Improving a minibinder against a Yersinia adhesin

The target is an adhesin from Yersinia, possibly a single domain of the full protein. The site combines a lysine-rich helix, a loop bearing aromatic side chains, and a patch near the end of the chain. The binder is a helical protein of 92 residues.

Target sequence: MLAGLFLPGKKVPDVGAIIVSDRIAFSTKQLDKKFKHAADFDVVTTKKNSETLKQYETAIKNHIDDTTTFEKGTYGFVKDSKVFFNPTTNNAVVIGKSGEFITGFKVIPGTPQYDNLMKNGVLR

Starting binder: MERRRRELEREAERRIRELKREIRRRLEEIRRRGKDVKGLREDEDDANDVLDNILDEFKRALRRNLGVDAGKYYRRADYAVKGFNDMAKAYD

Folding the sequences together gives this model.
């Protein structure tokens, strides 16, 4: 259980602790629905199958475990969700209140969506 | 027991379909004004995904407890529709 506020870019301060990404609940249905964004995470393929869905899941986990990724804001469609943003790639991953993977995609600088996340903390 | 659970599930299914139709109506209003709605169709897909997940979660909760607060799930569904409407404001 993680409680309280974390500093930007900080996920779990304890060296050797369980990686935060291990607590994310992934469903095949949700990975399949969001696979259209997989190229944003360098999963570049024309095939959608169990192998490439696993590659997408792994890429999401790697994003979450990246030390430059920090929690910023919430997703405009899901109350109490958390957005994990990486300022190097501009990728965002959305995790629900119960720890479930919702979506992941690149947020393009200069768009209203990017500005709203940065200024108001809402990814929409 | 099974009859009541199925009745509550069917009511939730109807409510979710109504919310999806509300989203579609807003998108079609914007398209009729001659706007390019390609991006907004993606937002519709995202909102519909959230609505479907809420419905699935509600059905699972009903299996555990028929007394689960349906209003909690419906307020979450309304929030997703508001999120879509917020995105749609960019086309006003």
């Amino acid at each position: 259980m993680l409680a309280g506020l974390f500093l930007p870019g900080k996920k779990v301060p304890d060296v050797g602790a369980i990686i935060v990404s291990d607590r994310i609940a992934f469903s095949t249905k949700q990975l399949d629905k969001k696979f259209k964004h997989a190229a944003d995470f360098d999963v570049v393929t024309t095939k959608k199958n169990s192998e490439t869905l696993k590659q997408y899941e792994t890429a999401i986990k790697n994003h979450i475990d990246d030390t430059t990724t920090f929690e910023k804001g919430t997703y405009g469609f899901v109350k109490d969700s958390k957005v994990f943003f990486n300022p190097t790639t501009n990728n965002a991953v959305v995790i629900g209140k119960s720890g479930e993977f919702i979506t992941g995609f690149k947020v393009i600088p200069g768009t209203p969506q990017y500005d709203n996340l940065m200024k108001n903390g809402v990814l929409r | 027991m099974e009859r009541r659970r199925r009745e509550l599930e069917r009511e939730a299914e109807r409510r979710i379909r109504e919310l999806k139709r509300e989203i579609r109506r807003r998108l079609e209003e914007i398209r009729r004004r001659g706007k390019d709605v390609k991006g907004l169709r993606e937002d519709e897909d995202d909102a519909n995904d959230v609505l479907d997940n809420i419905l699935d979660e509600f059905k699972r909760a009903l299996r555990r407890n028929l007394g689960v607060d349906a209003g909690k799930y419906y307020r979450r569904a309304d929030y997703a529709v508001k999120g879509f409407n917020d995105m749609a404001k960019a086309y006003d």

Every structure and every effect on binding described here is a computed prediction, not a measurement.

At the start, the binder's second helix offers Asp46, Asp49, Asp52 and Asp56 to the target's Lys29, Lys33 and Lys34. Both this helix and the third lie against the target's Phe77 and Val78, and the third also reaches its Arg124. Each candidate is made from the best design so far, the baseline, and compared with it.

The first candidate changes the binder's Asp46 to His and Asp49 to Gln, and its predicted hold on the target is far looser. Both aspartates form salt bridges to the target's Lys34, and Asp49 also pairs with Lys33. The variant cannot be placed reliably, plausibly because two negative charges facing these lysines are gone.

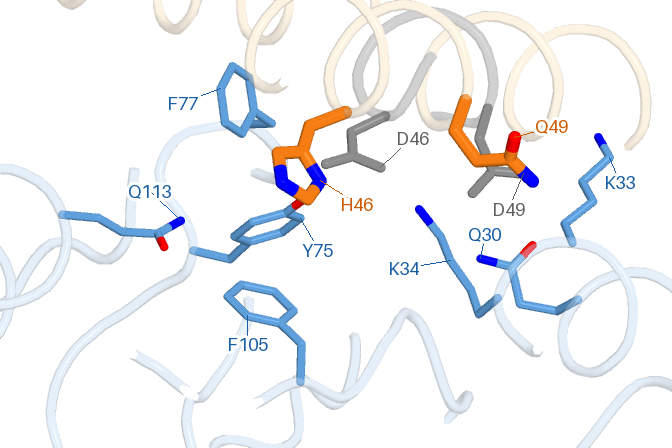
Asp46 to His and Asp49 to Gln near the target's Lys33, Lys34 and Phe77, with old side chains gray, new ones orange and target residues blue. The close-ups each come from a single predicted structure, whose polar contacts are dashed; the text goes by what most predictions agree on, which may be fewer bonds.

Lys38 to Ser with Asn65 to Asp likely makes a better binder. Neither position, in the second helix and a loop respectively, keeps steady contact with the target, so any effect seems indirect. The binder's Asp43 gains a hydrogen bond to the target's Gln113 and a salt bridge to Arg124, while its Asp52 and Asp86 lose contacts. A more negative binder may suit this positive site. Both substitutions enter the baseline.

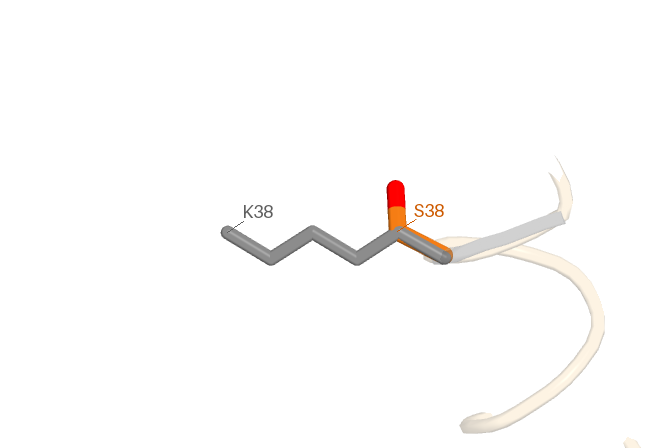
Lys38 to Ser, with the old binder laid onto the new pose and no target residue close enough to draw.

Carrying Ala80 to Tyr and Met87 to Tyr, the binder is predicted to be severely impaired. In its third helix, Ala80 rests on the target's Phe77, and Met87 on Pro112, Gln113 and Arg124. No dependable pose emerges with the tyrosines, perhaps because a ring cannot fit where alanine's methyl group sits.

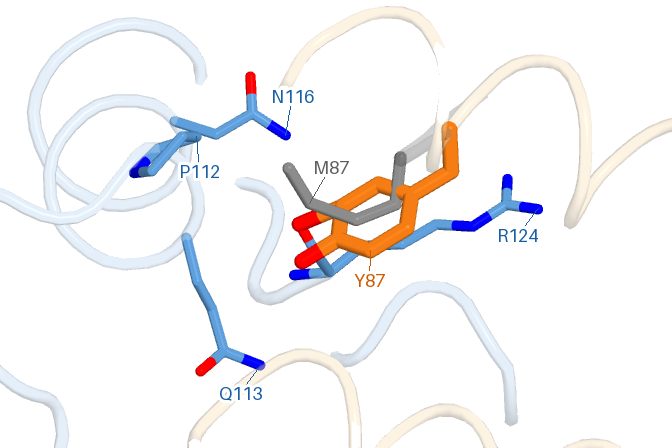
Met87 to Tyr beside the target's Pro112, Gln113, Asn116 and Arg124.

With Ala80 to Phe and Met87 to Phe, the modelled hold is again much looser. Phe80 still meets the target's Phe77, but the binder shifts. Phe87 retains only Arg124, and the binder's Asp43 and Asp46 lose their salt bridges to that arginine. Either ring could be displacing the helices.

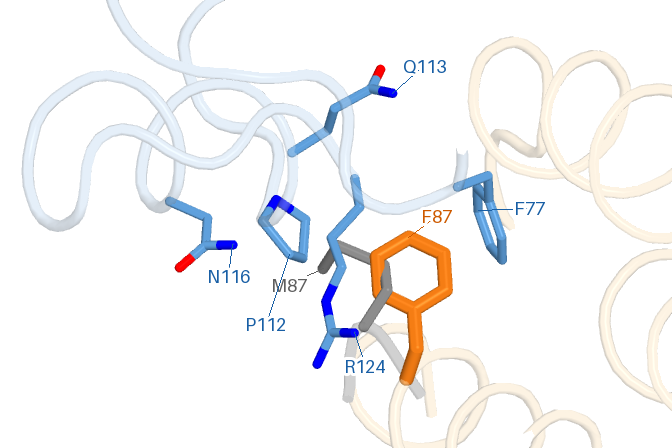
Met87 to Phe with the target's Phe77, Pro112, Gln113 and Arg124.

Asp46 to Ile with Ala47 to Met likely gives a far poorer binder. In the baseline, Asp46 bridges the target's Lys34 and Arg124, and both binder residues lie against Phe77. The variant has no trustworthy placement, suggesting that added hydrophobic bulk cannot stand in for the charge pairing.

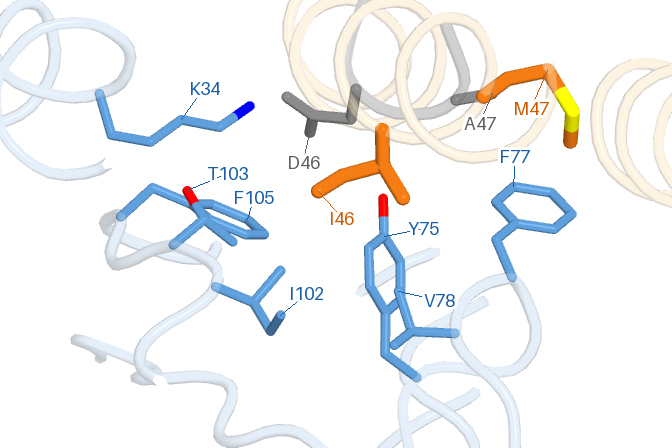
Asp46 to Ile and Ala47 to Met near the target's Lys34, Tyr75 and Phe77.

Carrying Asp46 to Glu and Ala80 to Val, the binder is expected to bind far less well. The longer Glu46 keeps the target's Lys34 and adds hydrogen bonds to His37, Tyr75 and Thr103, but gives up Arg124. Val80 still touches Phe77, yet the binder's Tyr79 comes away from Phe77 and Val78. The new hydrogen bonds apparently do not repay these losses.

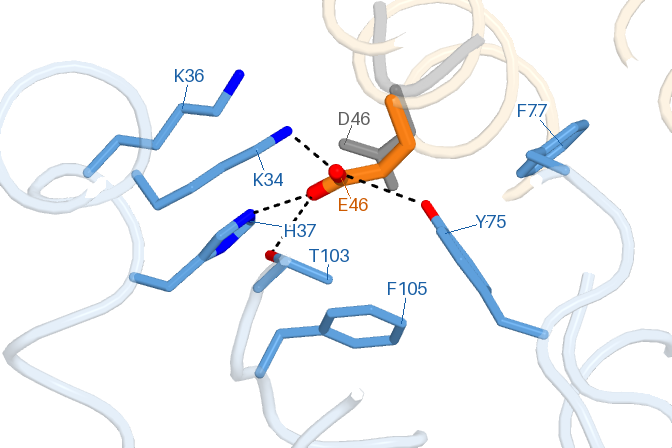
Asp46 to Glu among the target's Lys34, His37, Tyr75 and Thr103.

Asp45 to Phe and Gly83 to Ser greatly loosen the predicted hold. Both original residues only graze the target. Phe45 now lies against its Lys36, while Ser83 meets Phe77 and hydrogen bonds to the Gly76 backbone. However, the binder's Asp43 loses Gln113 and Arg124, and its Glu57 comes near the target's like-charged Glu100. Filling small gaps may disturb more valuable contacts.

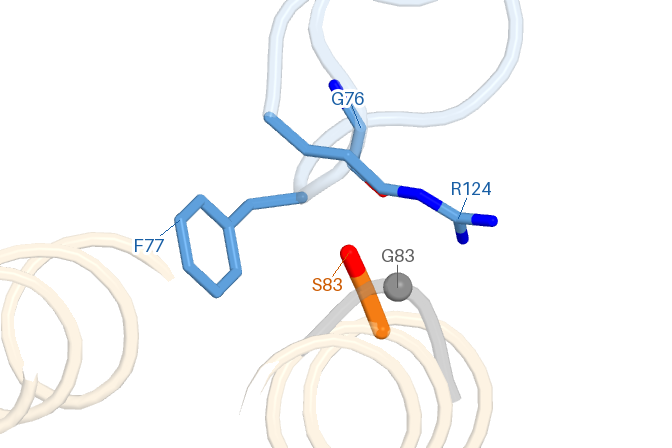
Gly83 to Ser beside the target's Gly76, Phe77 and Arg124.

Glu42 to Asp with Asp46 to Met is likely a much poorer binder, and its pose is uncertain. The binder's Glu42 only brushes the target's Arg124, so the likelier cause is at position 46, where methionine can form neither of aspartate's salt bridges.

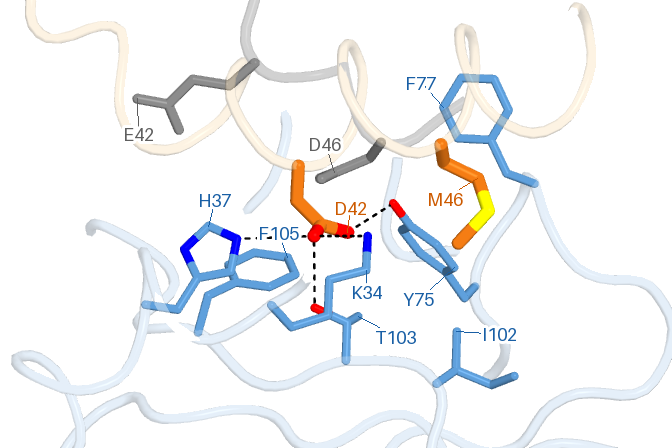
Asp46 to Met and Glu42 to Asp near the target's Lys34, His37 and Phe77.

Carrying Ile16 to Phe and Met87 to Phe, the binder is improved in predicted binding. Position 16, in the first helix, stays off the interface. Phe87 keeps methionine's contacts with the target's Pro112, Gln113 and Arg124 and adds Asn116, while the binder's Phe84 now meets Phe77. A flat ring seems to cover this patch well, which casts suspicion on Phe80 in the earlier pairing, although Phe16 may also contribute here. Both substitutions are kept.

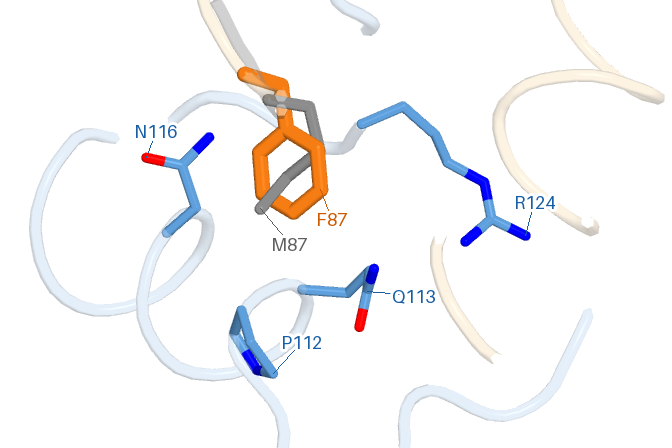
Met87 to Phe against the target's Pro112, Gln113, Asn116 and Arg124.

With Asp46 to Gln and Phe87 to Ser, the computed hold is far looser. Gln46 stays on the target's Phe77 but forms no salt bridges, and little Ser87 scarcely reaches Arg124. The binder's Asp43 also lets go of that arginine, leaving it largely without charged partners or cover.

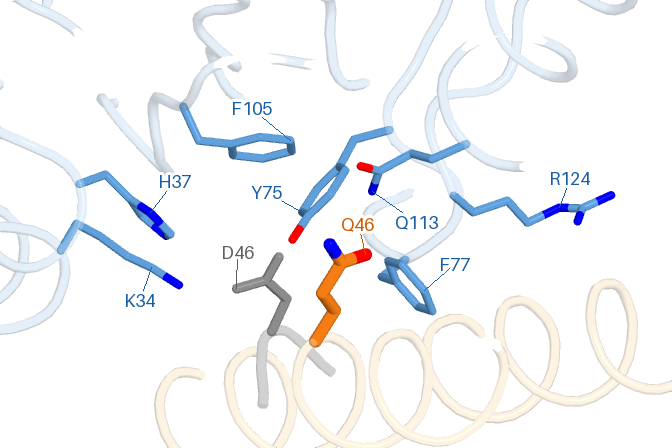
Asp46 to Gln near the target's Lys34, Phe77 and Arg124.

Asp43 to Gln with Val50 to Phe likely binds far more weakly, and yields no convincing complex. Glutamine cannot reproduce the salt bridge from Asp43 to the target's Arg124, and a ring may be too large where Val50 nestles against Phe77 and Val78.

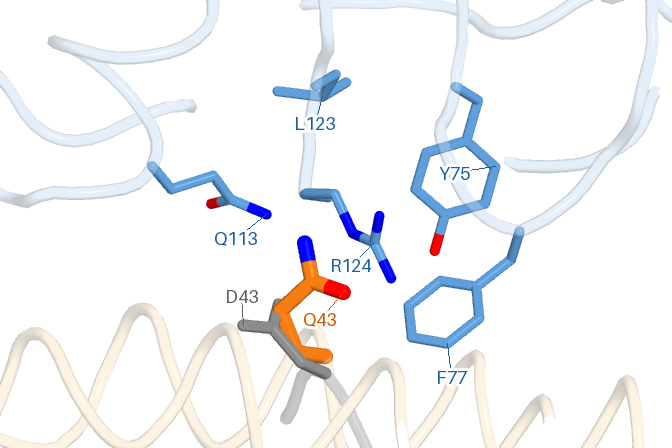
Asp43 to Gln near the target's Gln113 and Arg124.

Carrying Lys20 to Arg and Asn85 to Leu, the binder is predicted to bind better. These positions, in the first and third helices, have no lasting target contact before or after. The backbone of the binder's Gly39 gains a hydrogen bond to the target's Gln113. Leucine favors helices more than asparagine does and might steady the fold, but the contacts leave the cause open. Both join the baseline.

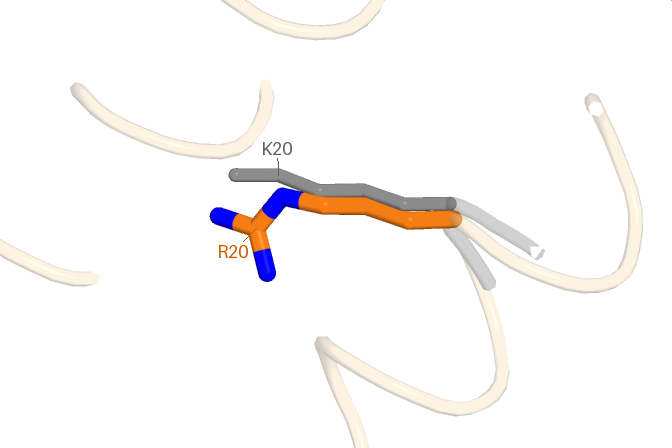
Lys20 to Arg, with no target residue close enough to draw.

Ala80 to Asp and Ala90 to Ser leave the modelled hold much looser, with no reliable pose. The binder's Ala90 hardly reaches the target's Pro112, whereas Ala80 sits directly on Phe77. Pressing a carboxylate against that ring is probably the greater cost.

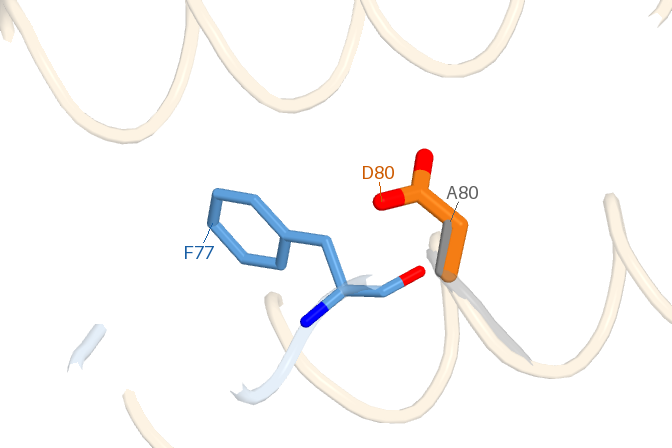
Ala80 to Asp beside the target's Phe77, with the variant laid onto the earlier design's pose.

Asp49 to Glu with Phe84 to Asn likely makes a far poorer binder. Asp49 lies along the target's Lys33 and pairs with Lys34, while Phe84 meets Phe77. The variant cannot be placed with confidence. Since glutamate preserves the charge, losing the aromatic contact may matter more.

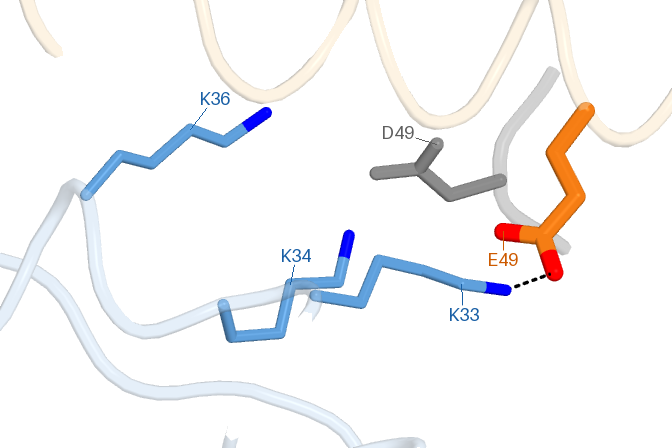
Asp49 to Glu near the target's Lys33, Lys34 and Lys36.

Carrying Asp49 to Glu and Asn53 to Tyr, the binder is impaired in predicted binding, though less severely. Glu49 forms salt bridges to the target's Lys34 and Lys36, so glutamate can be accommodated, but the backbone hydrogen bond to Lys33 disappears. Tyr53 loses asparagine's hydrogen bonds to Gln30 and Lys33 and finds nothing in return, which may explain the decline.

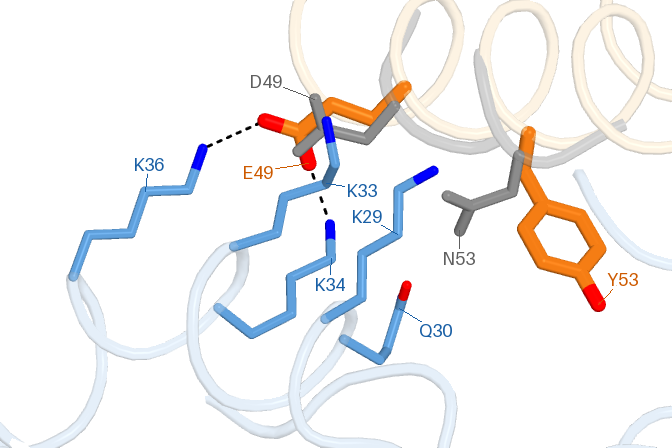
Asp49 to Glu and Asn53 to Tyr along the target's Gln30, Lys33, Lys34 and Lys36.

With Asp43 to Glu and Phe84 to Val, the expected hold is far looser and the pose is unresolved. A longer acid may fit poorly between the target's Gln113 and Arg124, and valine may fall short of Phe77.

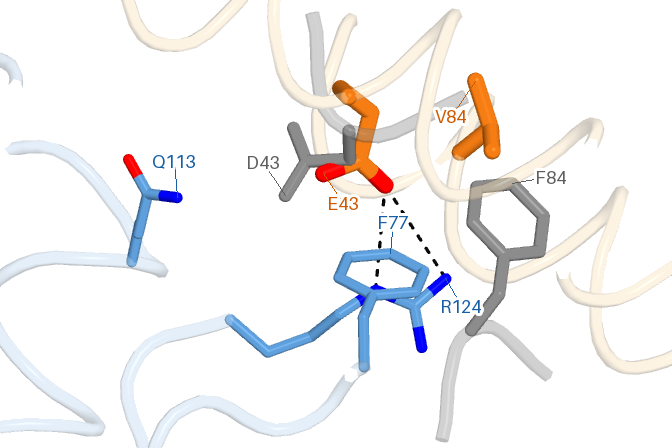
Asp43 to Glu and Phe84 to Val with the target's Phe77, Gln113 and Arg124.

Asp43 to Glu with Tyr79 to Arg is likely a much weaker binder. Glu43 leaves the target's Gln113 and Arg124 for Phe77, and Arg79 abandons the tyrosine's seat on the target's Phe77, Val78 and Lys79. The binder shifts, breaking both salt bridges of its Asp46. Charge alone seems insufficient at position 43, though the lost ring could equally drive the movement.

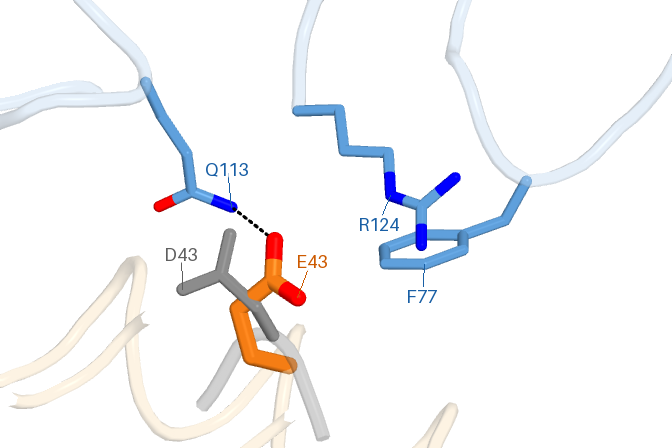
Asp43 to Glu near the target's Phe77, Gln113 and Arg124.

Carrying Asp49 to Lys and Ala80 to Lys, the binder is predicted to be heavily impaired and finds no clear placement. Lys49 would bring a positive charge up to the target's Lys33 and Lys34, and Lys80 would put a long, charged chain where alanine meets Phe77.

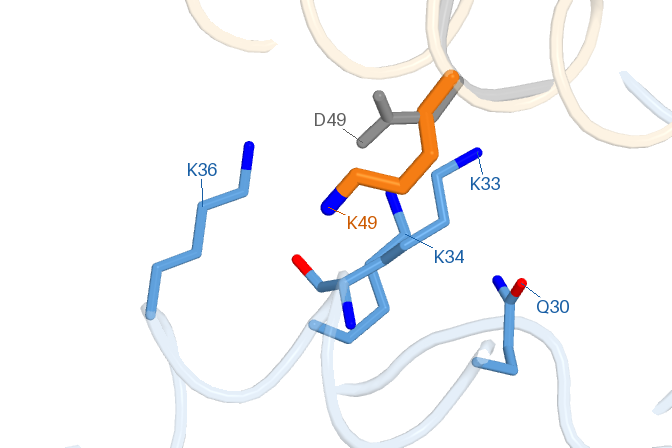
Asp49 to Lys near the target's Lys33, Lys34 and Lys36, with the variant laid onto the earlier design's pose.

Asp49 to Pro and Asp56 to Gly make the computed hold far looser, again without a credible pose. They remove the acids that pair with the target's Lys34 and Lys29. Proline and glycine also tend to destabilize helices, so the binder's second helix itself may suffer.

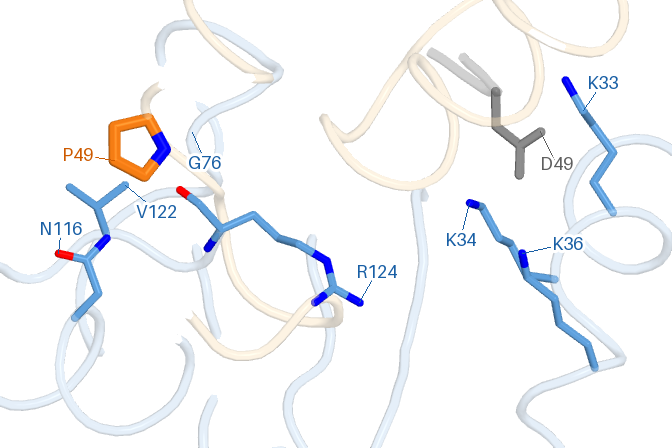
Asp49 to Pro with the target's Lys33, Lys34 and Lys36, the variant laid onto the earlier design's pose.

The best design overall carries Ile16 to Phe, Lys20 to Arg, Lys38 to Ser, Asn65 to Asp, Asn85 to Leu and Met87 to Phe. It is predicted to bind far better than the start, with a confidently modelled interface. Of the new residues, only Phe87 makes steady contact with the target.

Final binder: MERRRRELEREAERRFRELRREIRRRLEEIRRRGKDVSGLREDEDDANDVLDNILDEFKRALRRDLGVDAGKYYRRADYAVKGFLDFAKAYD

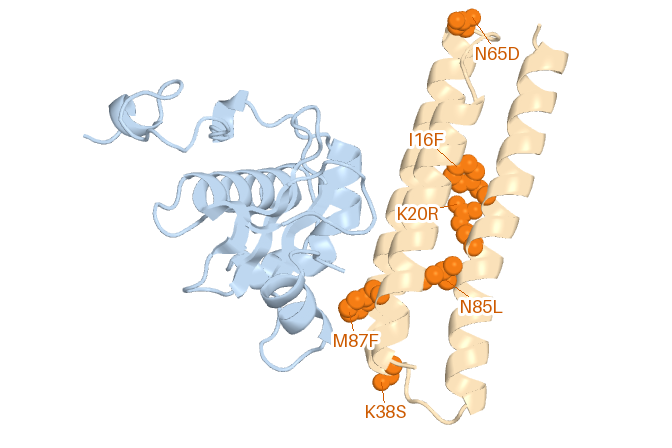
The final complex, with the target pale blue, the binder pale orange and side chains that differ from the start as orange spheres.

Because substitutions came in pairs, each position's preference is an inference. The predictions favor a row of short acids on the binder's second helix: Asp43 for the target's Gln113 and Arg124, Asp46 between Lys34 and Arg124, Asp49 at Lys33 and Lys34, and Asp56 at Lys29. The binder's Asn53 adds a compact polar partner for Gln30 and Lys33.

Around the target's Phe77, they favor small nonpolar binder residues, Ala47, Val50 and Ala80, together with the rings of Tyr79 and Phe84. The target's Pro112 and Gln113 suit aromatic cover from the binder's Phe87 and Tyr91. The predictions argue against neutralizing, reversing or lengthening the acids, adding bulk or charge at position 80, removing the interface rings, and putting helix breakers in the second helix.